Student: What is the target, and where does the binder sit?

Tutor: It is a DUF4219 domain-containing protein from Serpula lacrymans var. lacrymans. A 64-residue minibinder covers a site formed by two loops and their neighbouring helices.

Student: The target sequence is: MSDSDPKFNLLSGTNYPQWSGEMQAWLMTKELWRLVSGTDKCPVTDAEAQEKCVLRAEKAAGTLYLNVTKEQCIHLDGIIHNPVKILEKLAAVHITKKPGTRFNA

The starting binder is: MLTEKDFLEIFREYKRKKMSKEELARLVIRKAREKASSEEIGRYYYLGHNILKFYSDEELDEIQ

Folding the sequences together gives this model.
Amino acid sequence: MSDSDPKFNLLSGTNYPQWSGEMQAWLMTKELWRLVSGTDKCPVTDAEAQEKCVLRAEKAAGTLYLNVTKEQCIHLDGIIHNPVKILEKLAAVHITKKPGTRFNA
Amino acid sequence: MLTEKDFLEIFREYKRKKMSKEELARLVIRKAREKASSEEIGRYYYLGHNILKFYSDEELDEIQ
């Protein structure tokens, strides 16, 4: 395998914590994490600015989609345009809710 | 495609009826289904979810 560029592994069933941190860093270098995290919000009435935001969201979603194994792609059906939902779904799939680990008020 | 005028009208209704954010997001989707193509509708699901996830009621009330 060529290592001419920095890389990280595709998301599999066993590497979510590392993948999640590396993916966040990658999206930060592409100026996309601010949108996914909500630091930058899609404008709600300015149509031109809204279109630019949607294109950034699609770039983020595409990046996420291309960095998971084919097995993980089944989780993304129907949400490919929404990078926030993609991340939420992958977290839900890969972070098991356990009794005693949930922090409830 | 929903226009800027469409969104201003949506937000006017949101404020006038004192809707929840959830109702606002559903209104965006409903209006999009009336005017947007099937290729465009995914964007409006994303935009509706963006409102729910990232906007406070106070921020939405300040939009003109």

How do they meet?

Tutor: Binder helix 1 lies against target Val44 and Thr45, helix 3 spans target Cys42 and the region around Asn82, and helix 4 reaches target Lys41. All structures and outcomes here are computed predictions, with no binding measurements behind them.

Student: What does F7K do in helix 1?

Tutor: The modelled interface deteriorates sharply. Binder Phe7 rests against target Val44, Thr45 and Gln50, whereas the lysine variant has no reliable placement. A charge may be costly to bury there.

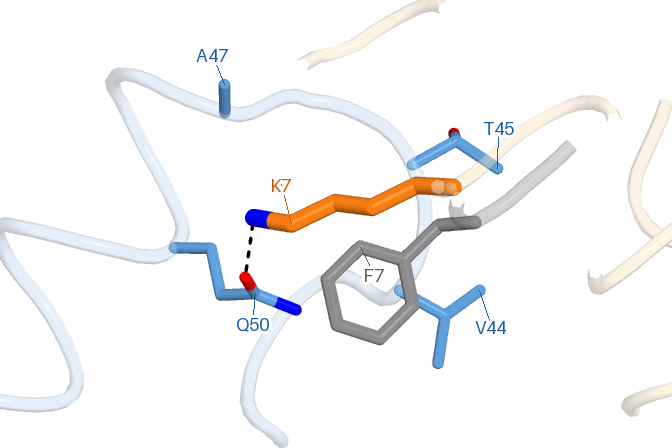
F7K near target Val44, Thr45 and Gln50, with the old side chain gray, the new one orange and target residues blue. Each close-up shows one of several predicted models, with close polar atoms joined by dashes; the text counts only contacts that most of the models share.

Student: And F7N?

Tutor: The modelled interface improves, and this becomes the parent sequence, the base for further substitutions. Binder Asn7 still touches target Thr45 and adds hydrogen bonds to its backbone and to Gln50. These apparently outweigh the losses, which include packing on target Val44 and the salt bridge from binder Arg43 to target Glu51.

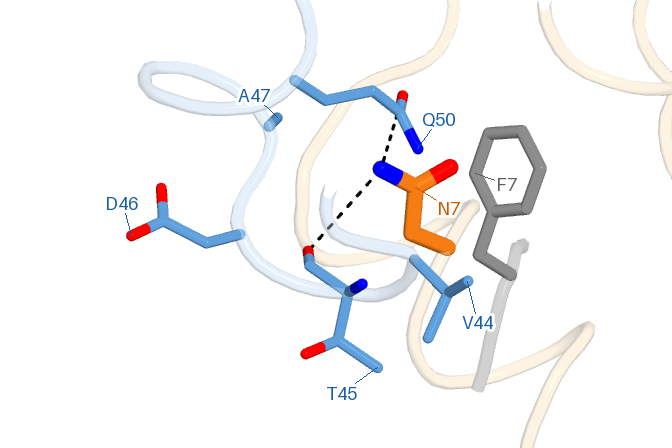
F7N beside target Val44, Thr45 and Gln50.

Student: What about F11M, one turn along?

Tutor: It is far less likely to bind, by the model. Binder Phe11 covers target Val44 and Thr45, and with methionine the binder's position becomes uncertain. A flexible chain probably cannot replace the ring's broad surface.

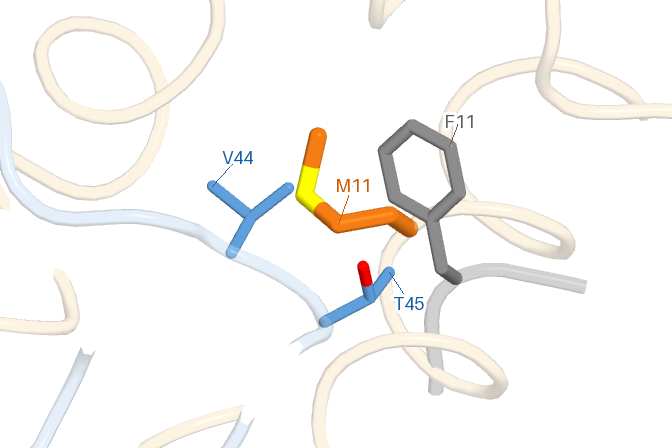
F11M laid onto the parent's pose, by target Val44 and Thr45.

Student: How does L47Y fare in helix 3?

Tutor: It is expected to be a weaker binder. Binder Leu47 touches target Cys42 and Gln50; tyrosine keeps both and hydrogen bonds to Gln50 and the Val44 backbone. However, binder Phe11 loses target Thr45, and binder Ile51 loses target Val44. The larger ring may gain its contacts at its neighbours' expense.

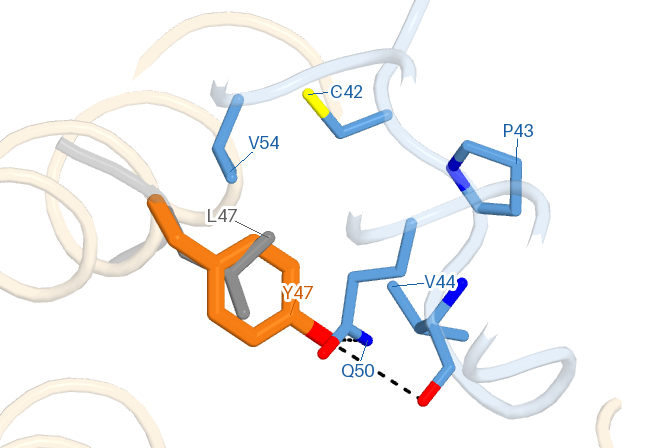
L47Y among target Cys42, Val44 and Gln50.

Student: What happens with Y46G?

Tutor: It is predicted to be very harmful. Binder Tyr46, in helix 3, lies against target Val54, Ala57, Asn82 and Pro83, and no dependable arrangement emerges with glycine. It removes that packing surface and may also loosen the helix.

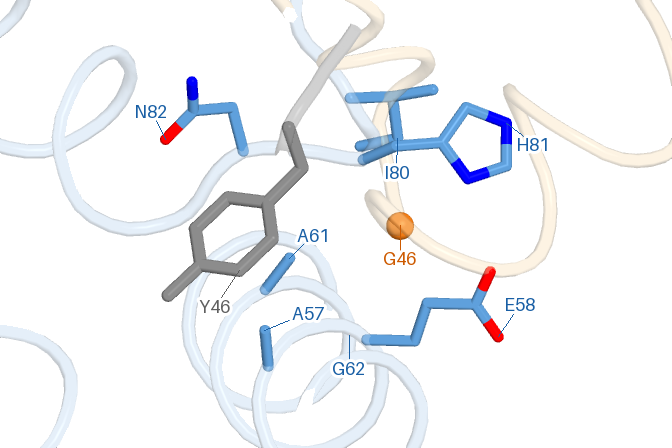
Y46G laid onto the parent's pose, near target Ala57, His81 and Asn82.

Student: And Y46D together with N50M?

Tutor: The modelled interface deteriorates. Binder Asp46 hydrogen bonds to target Asn82 but gives up the ring's other contacts. Binder Met50 touches target Ala57, replacing the asparagine's hydrogen bond to the target Cys42 backbone. Either loss could be responsible.

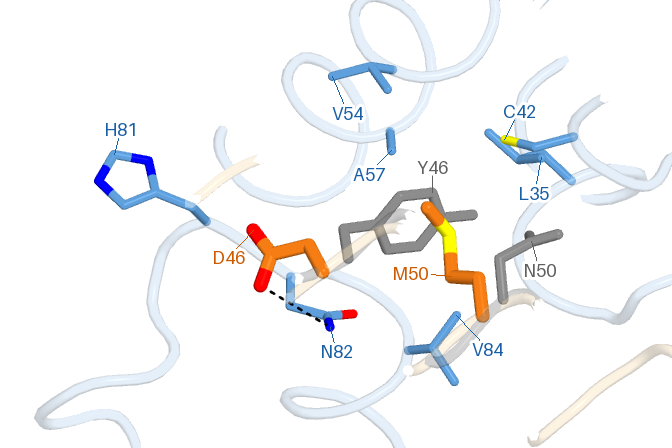
Y46D and N50M with target Cys42, Ala57 and Asn82.

Student: What does N50Y do alone?

Tutor: It is less likely to bind, by the model. Binder Tyr50 hydrogen bonds to the backbones of target Leu35 and Cys42 and touches Lys41 and Val84. Meanwhile, binder Arg43 loses a salt bridge to target Glu58, and binder Leu47 loses target Gln50, suggesting that the bulk shifts helix 3.

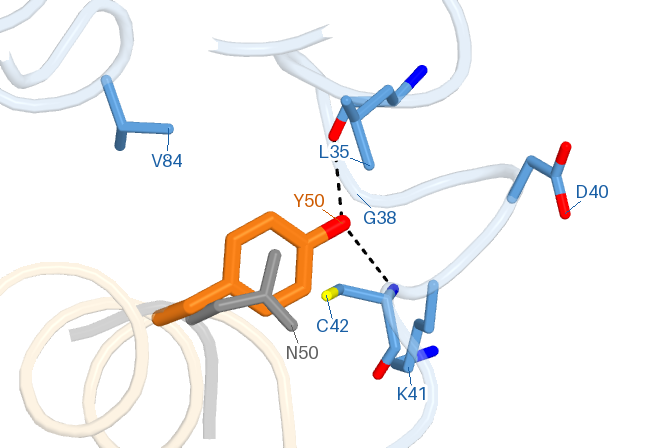
N50Y among target Leu35, Lys41, Cys42 and Val84.

Student: How about L8T with L47T?

Tutor: This variant is expected to be a much weaker binder. Binder Leu8 rests on target Thr45, but Thr8 finds no lasting partner. Binder Thr47 only grazes target Gln50 and Val54, losing Cys42. Threonine seems too short or polar, though the two effects cannot be separated.

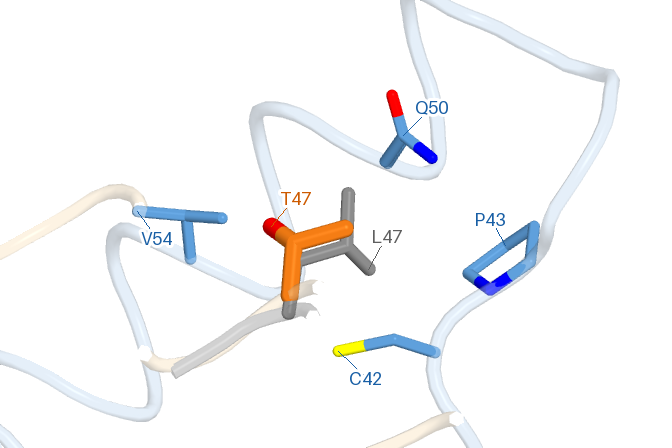
L47T near target Cys42, Gln50 and Val54.

Student: What about L2K, in the opening loop?

Tutor: It is predicted to be harmful. Binder Leu2 just brushes target Ala47, and lysine makes no consistent contact. Binder Met1 also leaves target Glu51, but such small changes do not clearly explain the result.

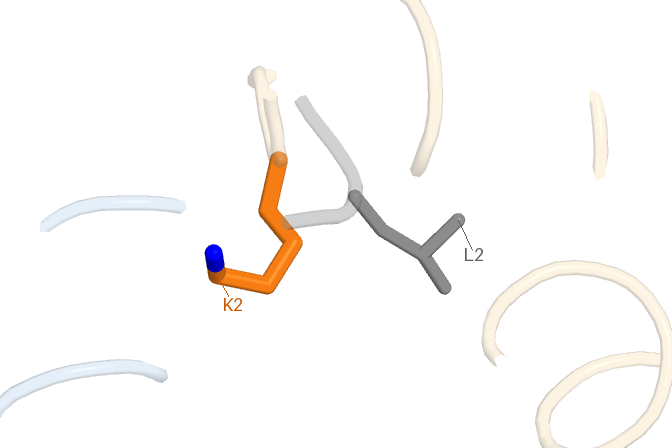
L2K, with no target residue close enough to be drawn.

Student: Back in helix 1, what does N7Q do?

Tutor: The modelled interface deteriorates. Binder Gln7 keeps the hydrogen bond to target Gln50, but its backbone partner switches from target Thr45 to Ala47, and binder Leu8 loses Thr45 too. The extra methylene probably carries the amide past its best position.

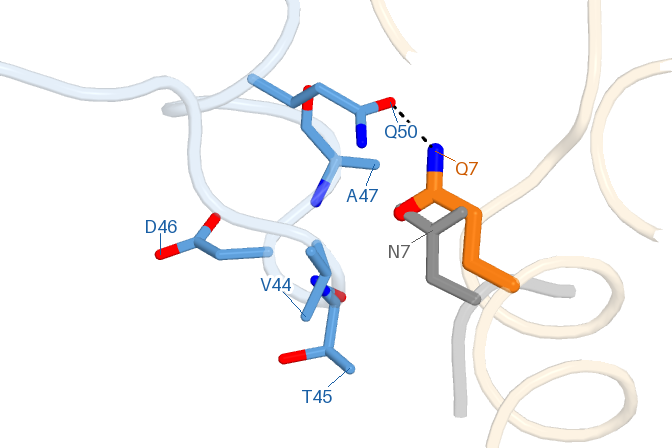
N7Q beside target Thr45, Ala47 and Gln50.

Student: And N7Y?

Tutor: Binding is expected to be weaker. Binder Tyr7 covers target Val44 and Thr45 and hydrogen bonds to Gln50, yet lacks the bond to the Thr45 backbone. Binder Leu8 again loses target Thr45, so compact asparagine appears to fit this loop better.

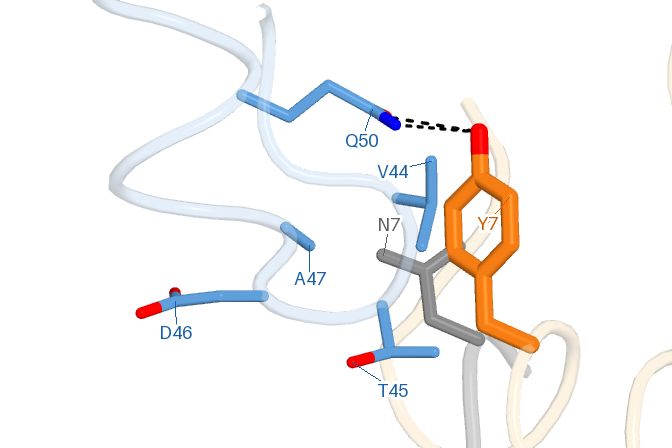
N7Y beside target Val44, Thr45 and Gln50.

Student: What comes of E59Y in helix 4?

Tutor: The variant is far less likely to bind, by the model. Binder Glu59 forms a salt bridge with target Lys41, which neutral tyrosine cannot do, and the complex has no trustworthy arrangement. That charge pair may anchor this edge.

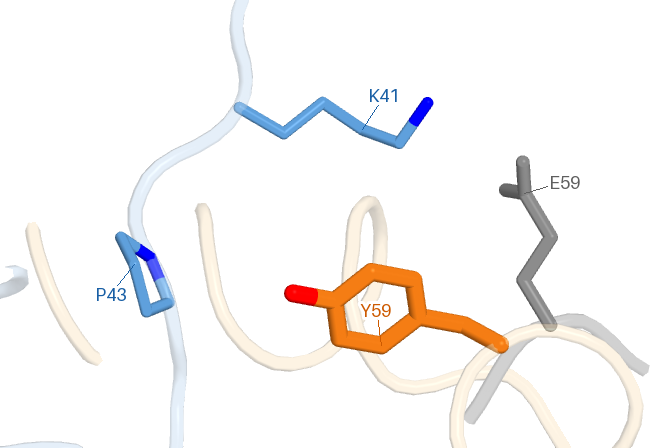
E59Y laid onto the parent's pose, near target Lys41 and Pro43.

Student: What about G42H in helix 3?

Tutor: It is predicted to be helpful, and joins F7N in the parent sequence. Binder Gly42 hardly reaches target His81, while histidine settles against it with no contacts lost elsewhere. Replacing glycine may also steady the helix.

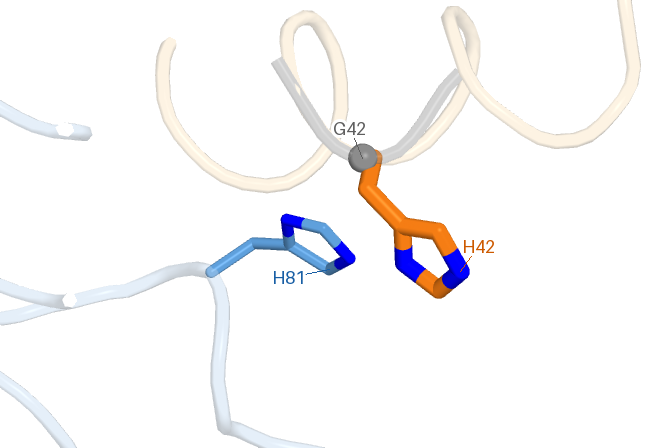
G42H next to target His81.

Student: How does N50P fare?

Tutor: The modelled interface deteriorates severely. Binder Asn50 hydrogen bonds to the target Cys42 backbone, whereas the proline variant cannot be placed with confidence. Proline has no donor for that bond and probably distorts helix 3.

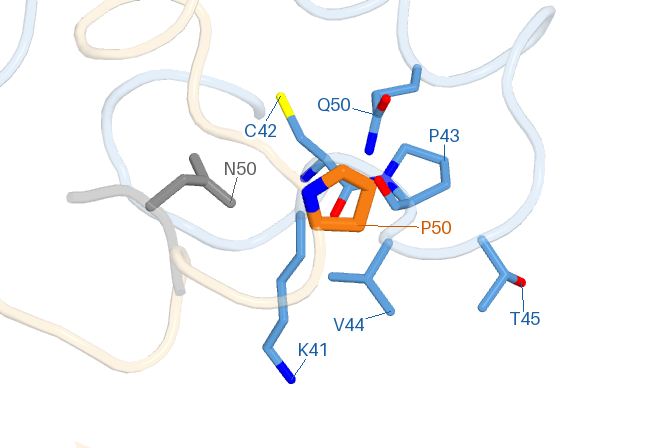
N50P laid onto the parent's pose, by target Lys41, Cys42 and Pro43.

Student: And Y46R?

Tutor: It is expected to be a far weaker binder. In this parent sequence, binder Tyr46 contacts target Cys42, Ala57, Asn82 and Pro83; with arginine, the docking is uncertain. A flexible, charged chain seems a poor match for that largely nonpolar patch.

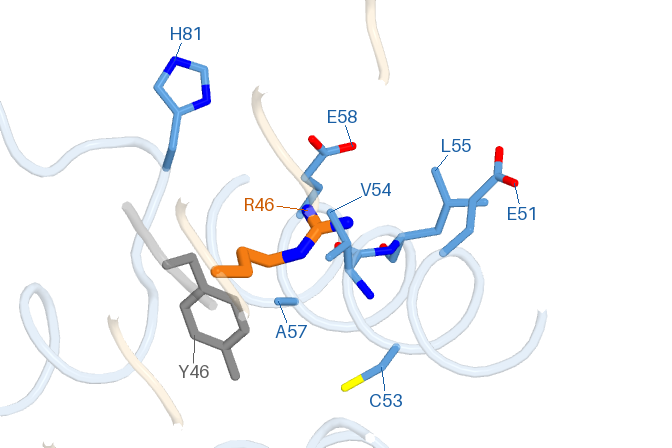
Y46R laid onto the parent's pose, near target Val54, Ala57 and Glu58.

Student: What about E4S with Y46F?

Tutor: The pair is more likely to bind, by the model, and both enter the parent sequence. In helix 1, binder Glu4 sits near the like charge of target Asp46; serine removes that likely repulsion and hydrogen bonds to the target Ala47 backbone. Binder Phe46 keeps the tyrosine's contacts, suggesting the hydroxyl is dispensable. Neither substitution can be credited alone.

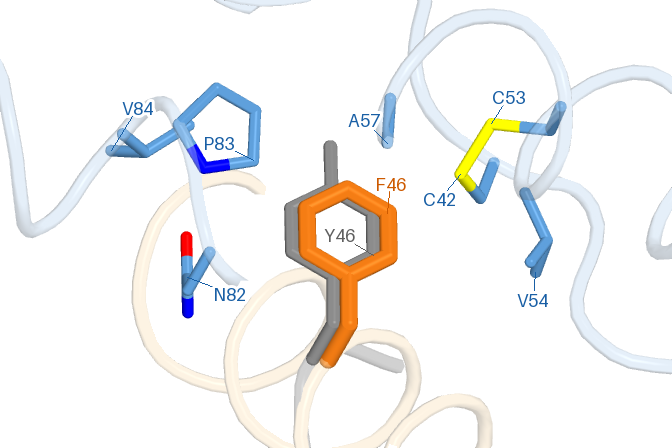
Y46F among target Cys42, Ala57, Asn82 and Pro83.

Student: What does F46E do?

Tutor: It is predicted to be strongly harmful. The binder loses its ring against target Cys42, Ala57, Asn82 and Pro83, and no convincing placement remains. Both charges fare poorly here, which points to a preference for an uncharged ring.

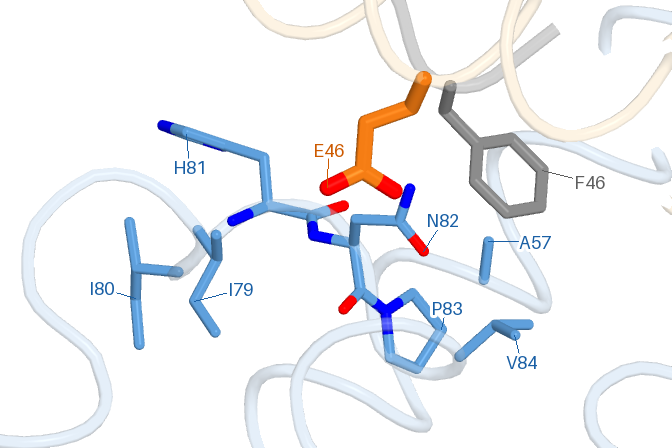
F46E laid onto the parent's pose, near target Ala57, Asn82 and Pro83.

Student: Which design is best overall?

Tutor: The one carrying E4S, F7N, G42H and Y46F. Its interface is confidently modelled, and it is expected to be a much stronger binder than the starting design.

Its sequence is: MLTSKDNLEIFREYKRKKMSKEELARLVIRKAREKASSEEIHRYYFLGHNILKFYSDEELDEIQ

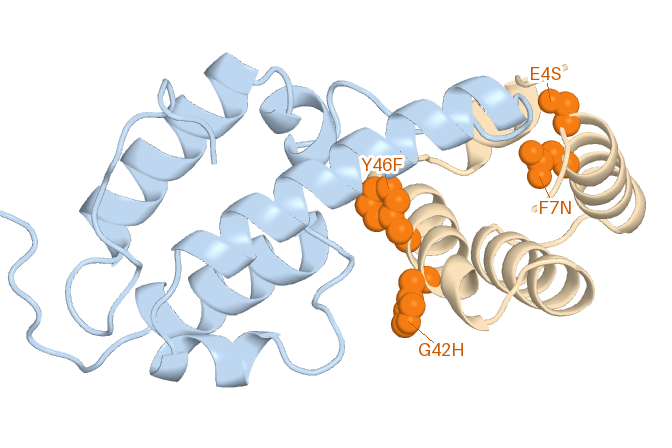
The final complex, with the target pale blue, the binder pale orange and side chains that differ from the start as orange spheres.

Student: So what does this target want from a binder?

Tutor: The predictions favor aromatic rings at binder positions 11 and 46, the first over target Val44 and Thr45, the second against target Ala57 and Pro83. They favor asparagines at binder positions 7 and 50, sized to hydrogen bond with the target loop's backbone, and binder Glu59 opposite target Lys41. On the binder, Leu47 and His42 add useful packing, while Leu8 and Ser4 are supported only by paired substitutions.

They disfavor charge or glycine at binder position 46, lysine at 2 or 7, methionine at 11, proline at 50 and loss of the acid at 59. They also argue against larger side chains at 7, 47 and 50, where new contacts come at the cost of existing ones.